# Minibinder design against an MmcQ/YjbR family protein

The target is an MmcQ/YjbR family DNA-binding protein from Paracoccaceae.

Target sequence: MTRAEVNALCAAHPGAAVSEPFGEGHEVWKVGGKIFAIVGASTGAVSVKTEAIETAELLIEAGVATRAPYLHRSWVALPLHADPDELRHRIEASYRLIRASLPRRVQADLPPL

Starting binder: NEEEEFIIRIAKAIVIFLDKIVEKYGDVSPEIIEAFKEIAKELRRILRRIKEPSEKAEGRLDMLEDYLDELSQ

Modelled complex:
């Protein structure tokens, strides 16, 4: 997928907000104030949270992803040229994990799933 | 401004430090995590007093806070 397509995919999630704190072409996507994806133009990858450290390790061992630098070990970086269905799945899974981690009152203020 | 540069530098340094500790030892004690959470709270308090905080300072502190929360889980 292109960077524009991946950013559009992130934007389609309810309550998703973007900023570029690390410069042009580096999009940080949040829901309820917590990060669920980071799109890096210079790296050509999207960083997303996985279900567990073990999930991240399996994806990295299989060569599907790389370690996401400066993020918890449950996060991975997927190249933008990866299988589009895998990119959609991993972005959605990350969004749902982060949304579910928010305080209930914050979740209640978000648009419905 | 000087306060924002302080926040950016310290938040980044803490994340790098914690990442190296996790890489070398596999974990960080709850007491150390809580100590860094207290430091992050002070950085957030400083940032809140800034009238128009930069996106970079906000982003670096966001990453530190999110990392510490995840280490606590």
């Amino acid at each position: 997928m292109t960077r524009a397509e991946v950013n559009a995919l992130c934007a389609a999630h309810p309550g998703a907000a973007v900023s570029e704190p690390f410069g042009e072409g580096h999009e940080v996507w949040k829901v309820g104030g917590k990060i669920f994806a980071i799109v890096g133009a210079s790296t050509g990858a999207v960083s997303v949270k996985t279900e567990a450290i073990e999930t991240a390790e399996l994806l990295i061992e299989a060569g599907v992803a790389t370690r996401a630098p400066y993020l918890h070990r449950s996060w991975v970086a997927l190249p933008l040229h990866a299988d589009p269905d895998e990119l959609r799945h991993r972005i959605e899974a990350s969004y749902r994990l982060i949304r579910a981690s928010l305080p209930r009152r914050v979740q209640a203020d978000l648009p419905p799933l | 401004n000087e306060e924002e540069e302080f926040i950016i530098r310290i938040a980044k340094a803490i994340v790098i430090f914690l990442d190296k500790i996790v890489e070398k030892y596999g974990d960080v004690s709850p007491e150390i995590i809580e100590a860094f959470k207290e430091i992050a709270k002070e950085l957030r308090r400083i940032l809140r007093r800034i009238k128009e905080p930069s996106e970079k300072a906000e982003g670096r502190l966001d990453m530190l806070e999110d990392y510490l929360d995840e280490l606590s889980q």

All structures and binding effects described here come from computation, not measurement.

## The acidic residues of helix 3

Trial 1 makes two swaps, D62N+D66H, and with them in place the binder is predicted to underperform the starting sequence. Binder Asp62 forms a salt bridge with target Lys30, whereas the neutral Asn62 finds no stable partner. Binder Asp66 hydrogen-bonds to the backbone of target Ile35, and histidine merely rests against that residue. Losing two polar anchors probably explains the decline, though their shares cannot be separated.

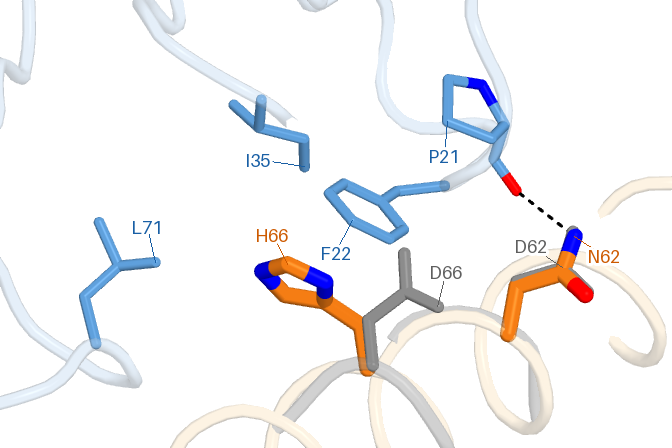
D62N+D66H near target Pro21, Phe22, Ile35 and Leu71, with the old binder laid onto the new pose, old side chains in gray, new ones in orange and target residues in blue. Here and below, any dashes link polar atoms that lie close in one sampled model; the text counts only contacts that most of the models share.

In trial 2, the D69E+L71F variant is predicted to bind less tightly than the parent sequence, the best design so far. In the parent, binder Asp69 pairs with target Lys34 and binder Leu71 lies against target His72. The variant cannot be placed reliably on the target, so there are no new contacts to show whether the longer acid or the bulkier ring is responsible.

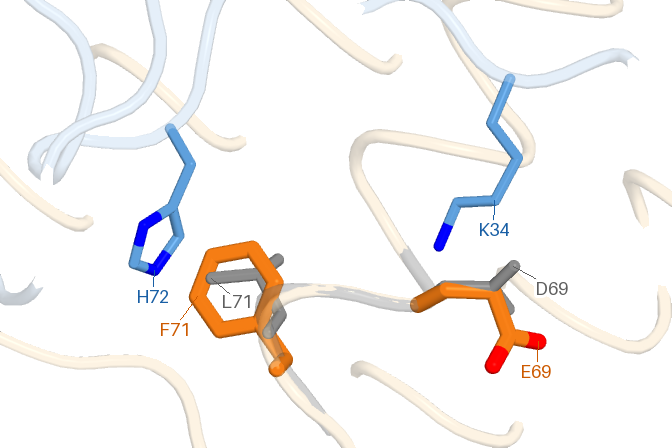
D69E+L71F with target Lys34 and His72.

Trial 3 puts E55D in the binder: likely on par with the parent sequence. Binder Glu55 touches target Pro21 and hydrogen-bonds to the backbone of target Glu20. The shorter aspartate keeps only the proline contact, which suggests that the hydrogen bond contributes little. Glutamate stays.

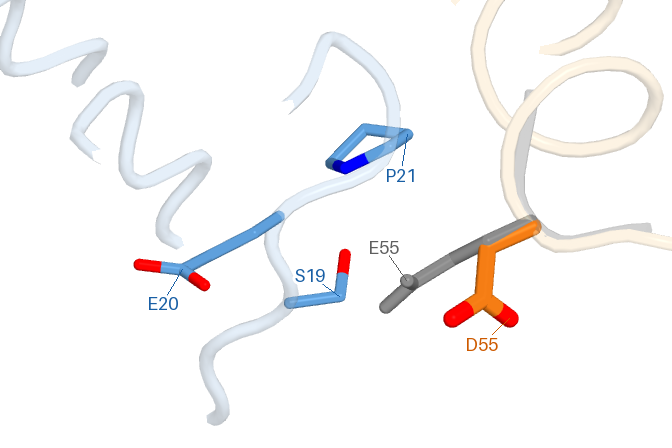
E55D beside target Ser19, Glu20 and Pro21.

## Along helix 1

Trial 4 is I8L, and the computed call is worse. Neither isoleucine nor leucine at binder position 8 makes a lasting contact with the target, so the interface does not explain the result. The change in branching might disturb the binder's own packing, but that is conjecture.

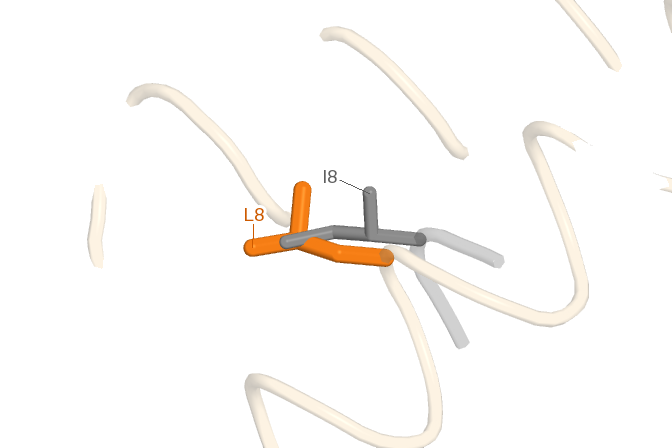
I8L in the binder, with no target residue near enough to draw.

With V22E in place in trial 5, the binder is predicted to outperform the parent sequence. Binder Val22 leans on target Arg73, while the glutamate hydrogen-bonds to target His72 instead. Other contacts appear with it: binder Lys12 meets target Tyr70, binder Asp19 meets target Arg73, and the backbones of binder Lys56 and target Pro21 form a hydrogen bond. A longer side chain that accepts hydrogen bonds seems to suit this polar loop, and it may settle both helices against the target. V22E is carried forward.

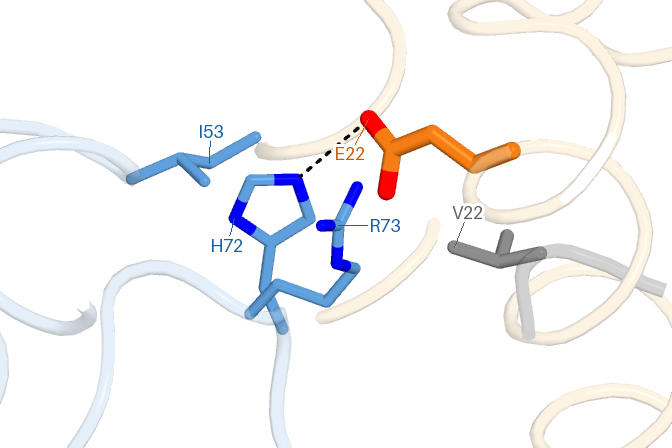
V22E with target Ile53, His72 and Arg73.

## Helix 3, from the target's Pro21 loop to its His72 loop

Trial 6 tests E55L+Y67W, and the modelled complex is far weaker than that of the parent sequence. Binder Glu55 now touches only target Pro21, and leucine adds target Glu20. Binder Tyr67 lies against target Leu71 and His72, and tryptophan extends that contact to target Tyr70. On contacts alone this would look like a gain, so they leave the large loss unexplained. Either swap could be responsible.

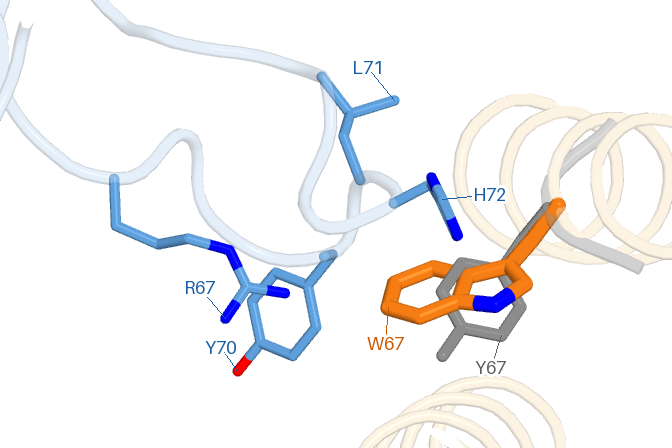
Y67W among target Arg67, Tyr70, Leu71 and His72.

Trial 7 introduces L71I: likely a poorer binder than the parent sequence. Binder Leu71 only grazes target His72 in this parent, and isoleucine makes fuller contact. Binder Glu22 also settles against that histidine, and binder Glu70 gains a hydrogen bond to target Ser74. None of this accounts for the decline, although a beta-branched side chain is generally less comfortable in a helix than leucine.

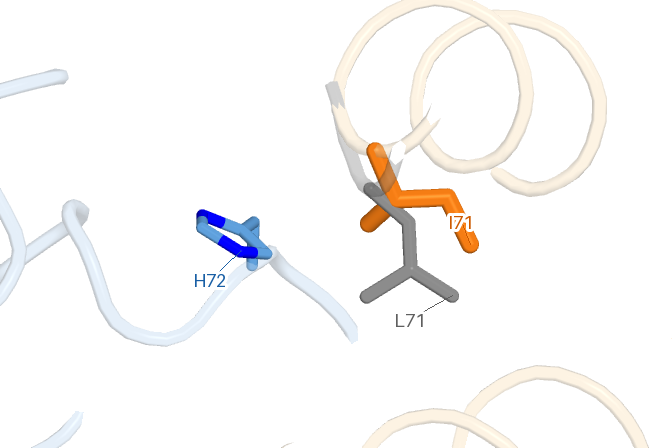
L71I next to target His72.

For L71H, in trial 8, the prediction is also worse. Histidine likewise sits more fully against target His72 than leucine does. Meanwhile binder Glu22 trades its hydrogen bond to target His72 for a salt bridge with target Arg73, and binder Asp19 loses touch with that arginine. Closer contact from position 71 has now failed to help with two quite different side chains. Both favor helices less than leucine, which may be the common cause.

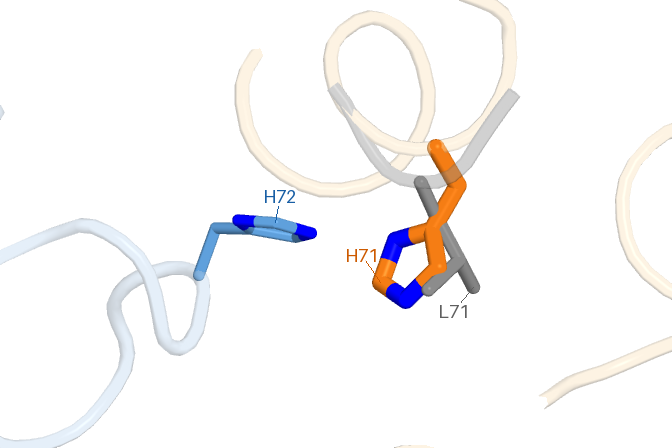
L71H next to target His72.

With K56E+D66I in place in trial 9, the binder is expected to fall far short of the parent sequence. Binder Lys56 bonds to target Pro21 through its backbone, which glutamate could in principle also do, despite the reversed charge. Isoleucine, however, has no side-chain group to replace the hydrogen bond from binder Asp66 to the backbone of target Ile35. That makes D66I a plausible suspect, but the swaps come together and the variant has no dependable binding geometry to inspect.

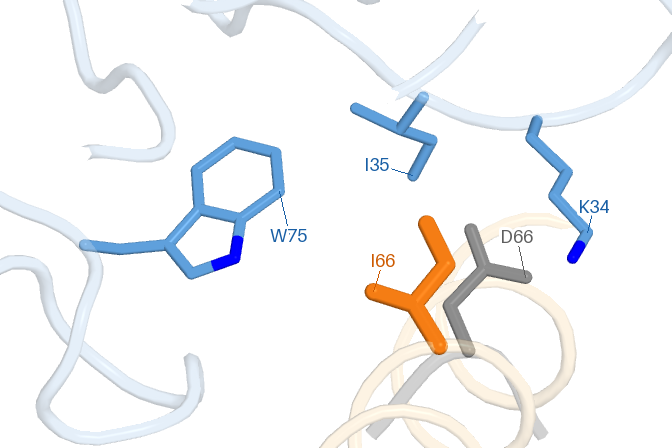
D66I with target Lys34, Ile35 and Trp75.

## Helix 1 and the loop around target Tyr70

In trial 10, the K12S variant is predicted to bind far less tightly than the parent sequence. Binder Lys12 lies against target Tyr70, and serine makes no persistent contact. Lysine's long aliphatic stem can cover an aromatic ring that serine is presumably too short to reach. The change also reaches helix 3, where binder Met63 loses target Ile38 and binder Leu71 moves onto target His72.

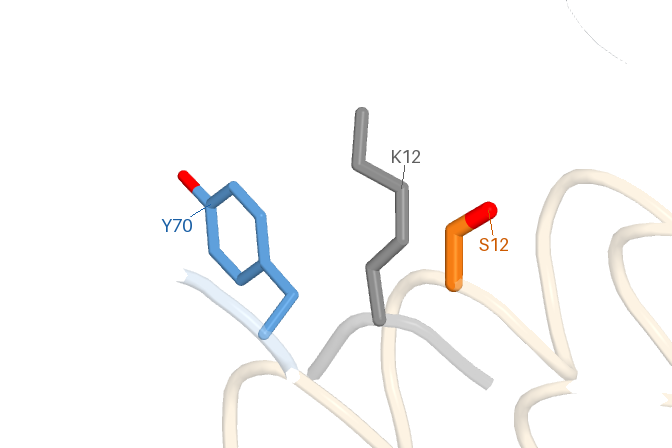
K12S with target Tyr70.

Trial 11 places E23R in the binder: likely level with the parent sequence. Binder Glu23 just brushes target Arg73. Arginine makes more contact with it, but brings a positive charge close to both target Arg67 and Arg73. The added packing and the repulsion may cancel, or the position may simply matter little. The swap is not kept.

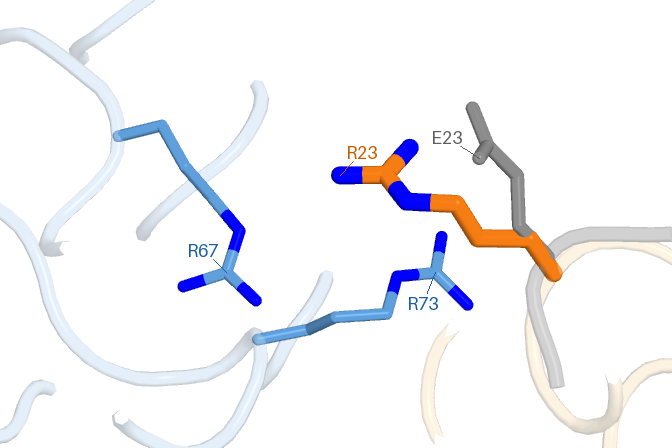
E23R near target Arg67 and Arg73.

## Helix 3 and the target's strand lysines

Trial 12 is R60M+E70D, and the computed call is better. Methionine at binder position 60 keeps arginine's contact with target Phe22, offering the ring an uncharged, hydrophobic partner. Binder Asp70 retains glutamate's salt bridge to target Lys49, its hydrogen bond to target Trp75 and its contact with target His72, though it no longer lies against Lys49 or Trp75.

A shorter acid may hold the same polar partners at less cost in flexibility, and removing a positive charge may help against such a basic site. Neither swap is tested alone, so the credit belongs to the pair, and both join V22E in the parent sequence.

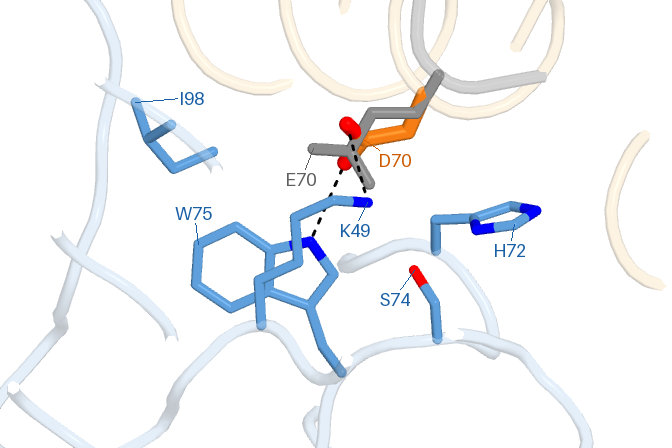
E70D among target Lys49, His72, Ser74 and Trp75.

With D69K in place in trial 13, the binder is predicted to underperform the parent sequence by a wide margin. The salt bridge from binder Asp69 to target Lys34 gives way to one lysine lying against another, and binder Lys56 loses its contact with target Phe22. Replacing attraction with repulsion is the natural reading, and here a single swap ties the effect to position 69.

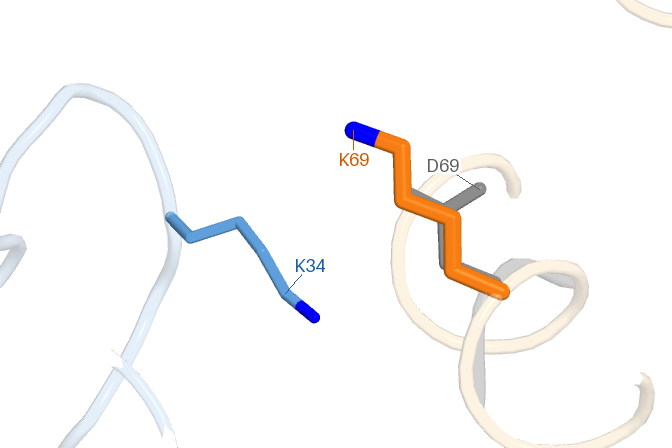
D69K beside target Lys34.

## Around target Pro21, Phe22 and His72

Trial 14 tests E22V+G59A, and the complex is computed to be much weaker than that of the parent sequence. Returning binder position 22 to valine exchanges the hydrogen bond and packing with target His72 for a contact with target Arg73. Binder Ala59 presses against target Pro21 and Phe22, which glycine hardly reaches.

Two contacts that arrived with V22E also vanish: binder Lys12 with target Tyr70, and the backbone bond from binder Lys56 to target Pro21. This fits a role for Glu22 in seating the binder, although crowding by the new methyl group could contribute too.

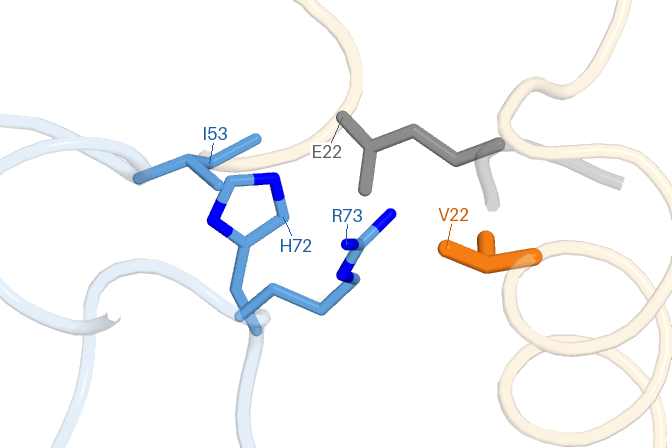
E22V with target Ile53, His72 and Arg73.

Trial 15 brings K56A: likely as good a binder as the parent sequence. Alanine gives up the contact between binder Lys56 and target Phe22 but preserves the backbone hydrogen bond to target Pro21. The lysine side chain therefore looks largely dispensable. With nothing gained, the parent keeps it.

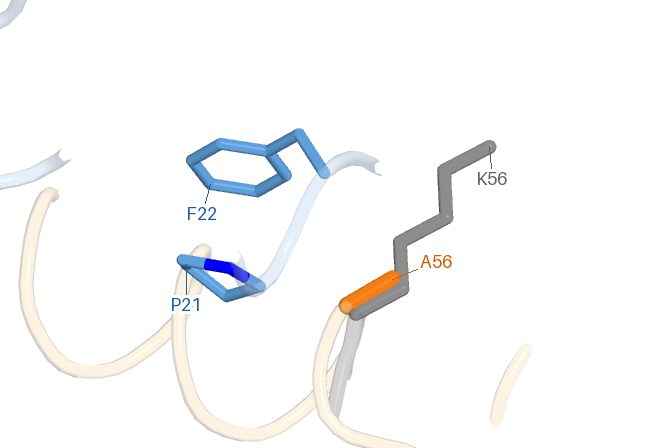
K56A beside target Pro21 and Phe22.

For Y67F+S72E, in trial 16, the prediction is no real difference. Phenylalanine at binder position 67 rests on target Leu71 and His72 just as tyrosine does, suggesting that the ring is enough without the hydroxyl. Binder position 72 has no consistent target partner as either serine or glutamate. Neither swap is carried forward.

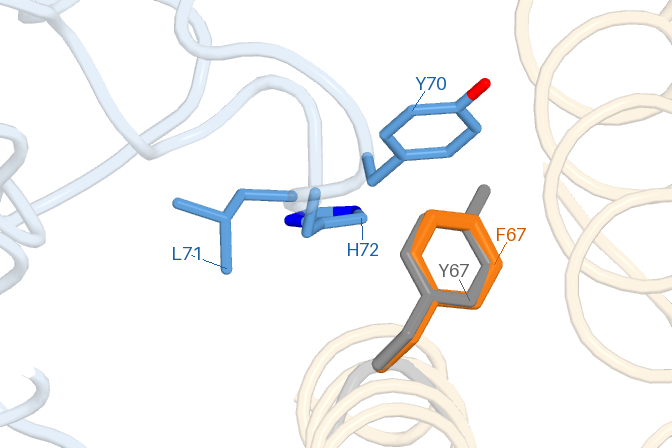
Y67F with target Tyr70, Leu71 and His72.

## The middle and ends of helix 3

With M63A+L71H in place in trial 17, the binder is predicted to do far worse than the parent sequence. Binder Met63 sits in a hydrophobic cluster of target Phe22, Ile38, Tyr70 and Leu71, while the binder's own Leu71 only skims target His72. Alanine would probably leave a gap in that cluster, but the variant's placement is too uncertain to show it. L71H was already unfavorable in an earlier parent, so the loss cannot be assigned wholly to M63A.

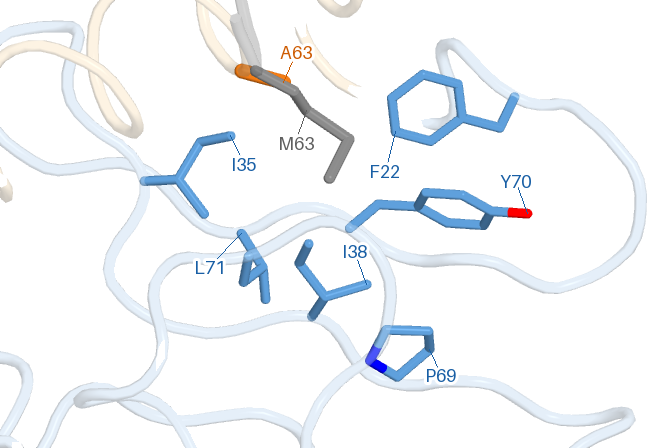
M63A among target Phe22, Ile35, Ile38, Pro69, Tyr70 and Leu71.

In trial 18, the E55M+D69G variant is expected to bind less tightly than the parent sequence. Methionine at binder position 55 touches target Pro21 as glutamate does, whereas glycine at 69 abandons the salt bridge to target Lys34. The lost charge pair and glycine's tendency to loosen helices offer a reasonable explanation, consistent with D69K, though E55M may share in the effect.

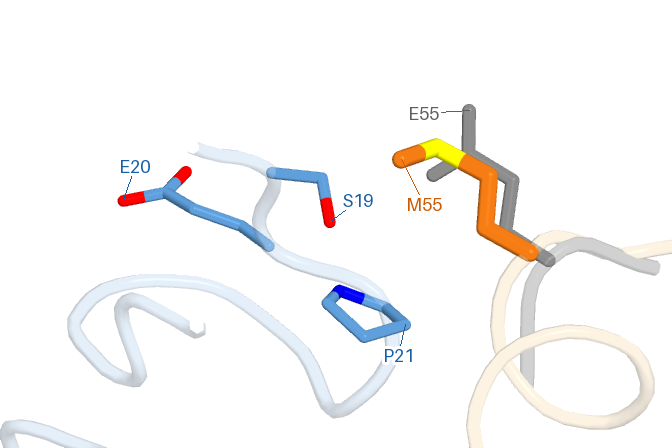
E55M beside target Ser19, Glu20 and Pro21.

## The whole interface

The best design is the one from trial 12, which carries V22E+R60M+E70D. It is predicted to be a far better binder than the starting sequence, and its interface is modelled with confidence.

Final binder: NEEEEFIIRIAKAIVIFLDKIEEKYGDVSPEIIEAFKEIAKELRRILRRIKEPSEKAEGMLDMLEDYLDDLSQ

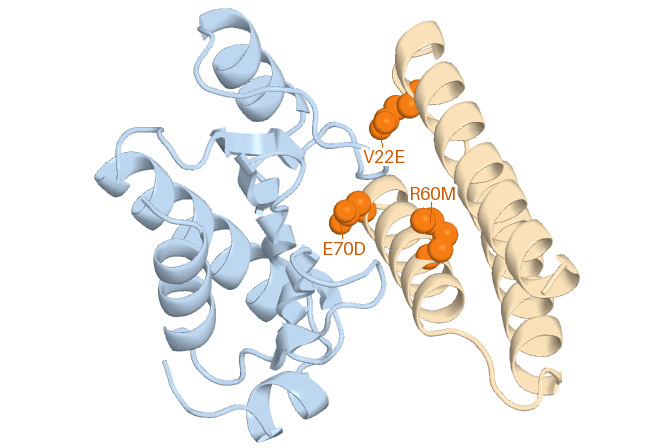
The whole final complex, with the target in pale blue, the binder in pale orange and the side chains changed by V22E+R60M+E70D as orange spheres.

The predictions favor a helix 3 that combines acids with a hydrophobic patch. Binder Asp62, Asp69 and Asp70 pair with target Lys30, Lys34 and Lys49, respectively, and binder Asp66 hydrogen-bonds to the backbone of target Ile35. The evidence is most direct for Asp69, since the others change only in pairs. Binder Met63 fills the hydrophobic cluster, binder Met60 lies on target Phe22, and either tyrosine or phenylalanine serves at binder position 67.

On helix 1, they favor a long side chain such as lysine at position 12 against target Tyr70, and glutamate at 22 to reach target His72. Binder Val15 on target Tyr70 and binder Asp19 paired with target Arg67 complete that face, though neither is varied.

Binder positions 23, 55 and 56 tolerate the single swaps tried there. The changes to avoid are removing or reversing the acids that face the target's lysines, cutting back Lys12 or probably Met63, and replacing the binder's Ile8 or Leu71, where even conservative swaps are predicted to cost binding despite little or no contact with the target.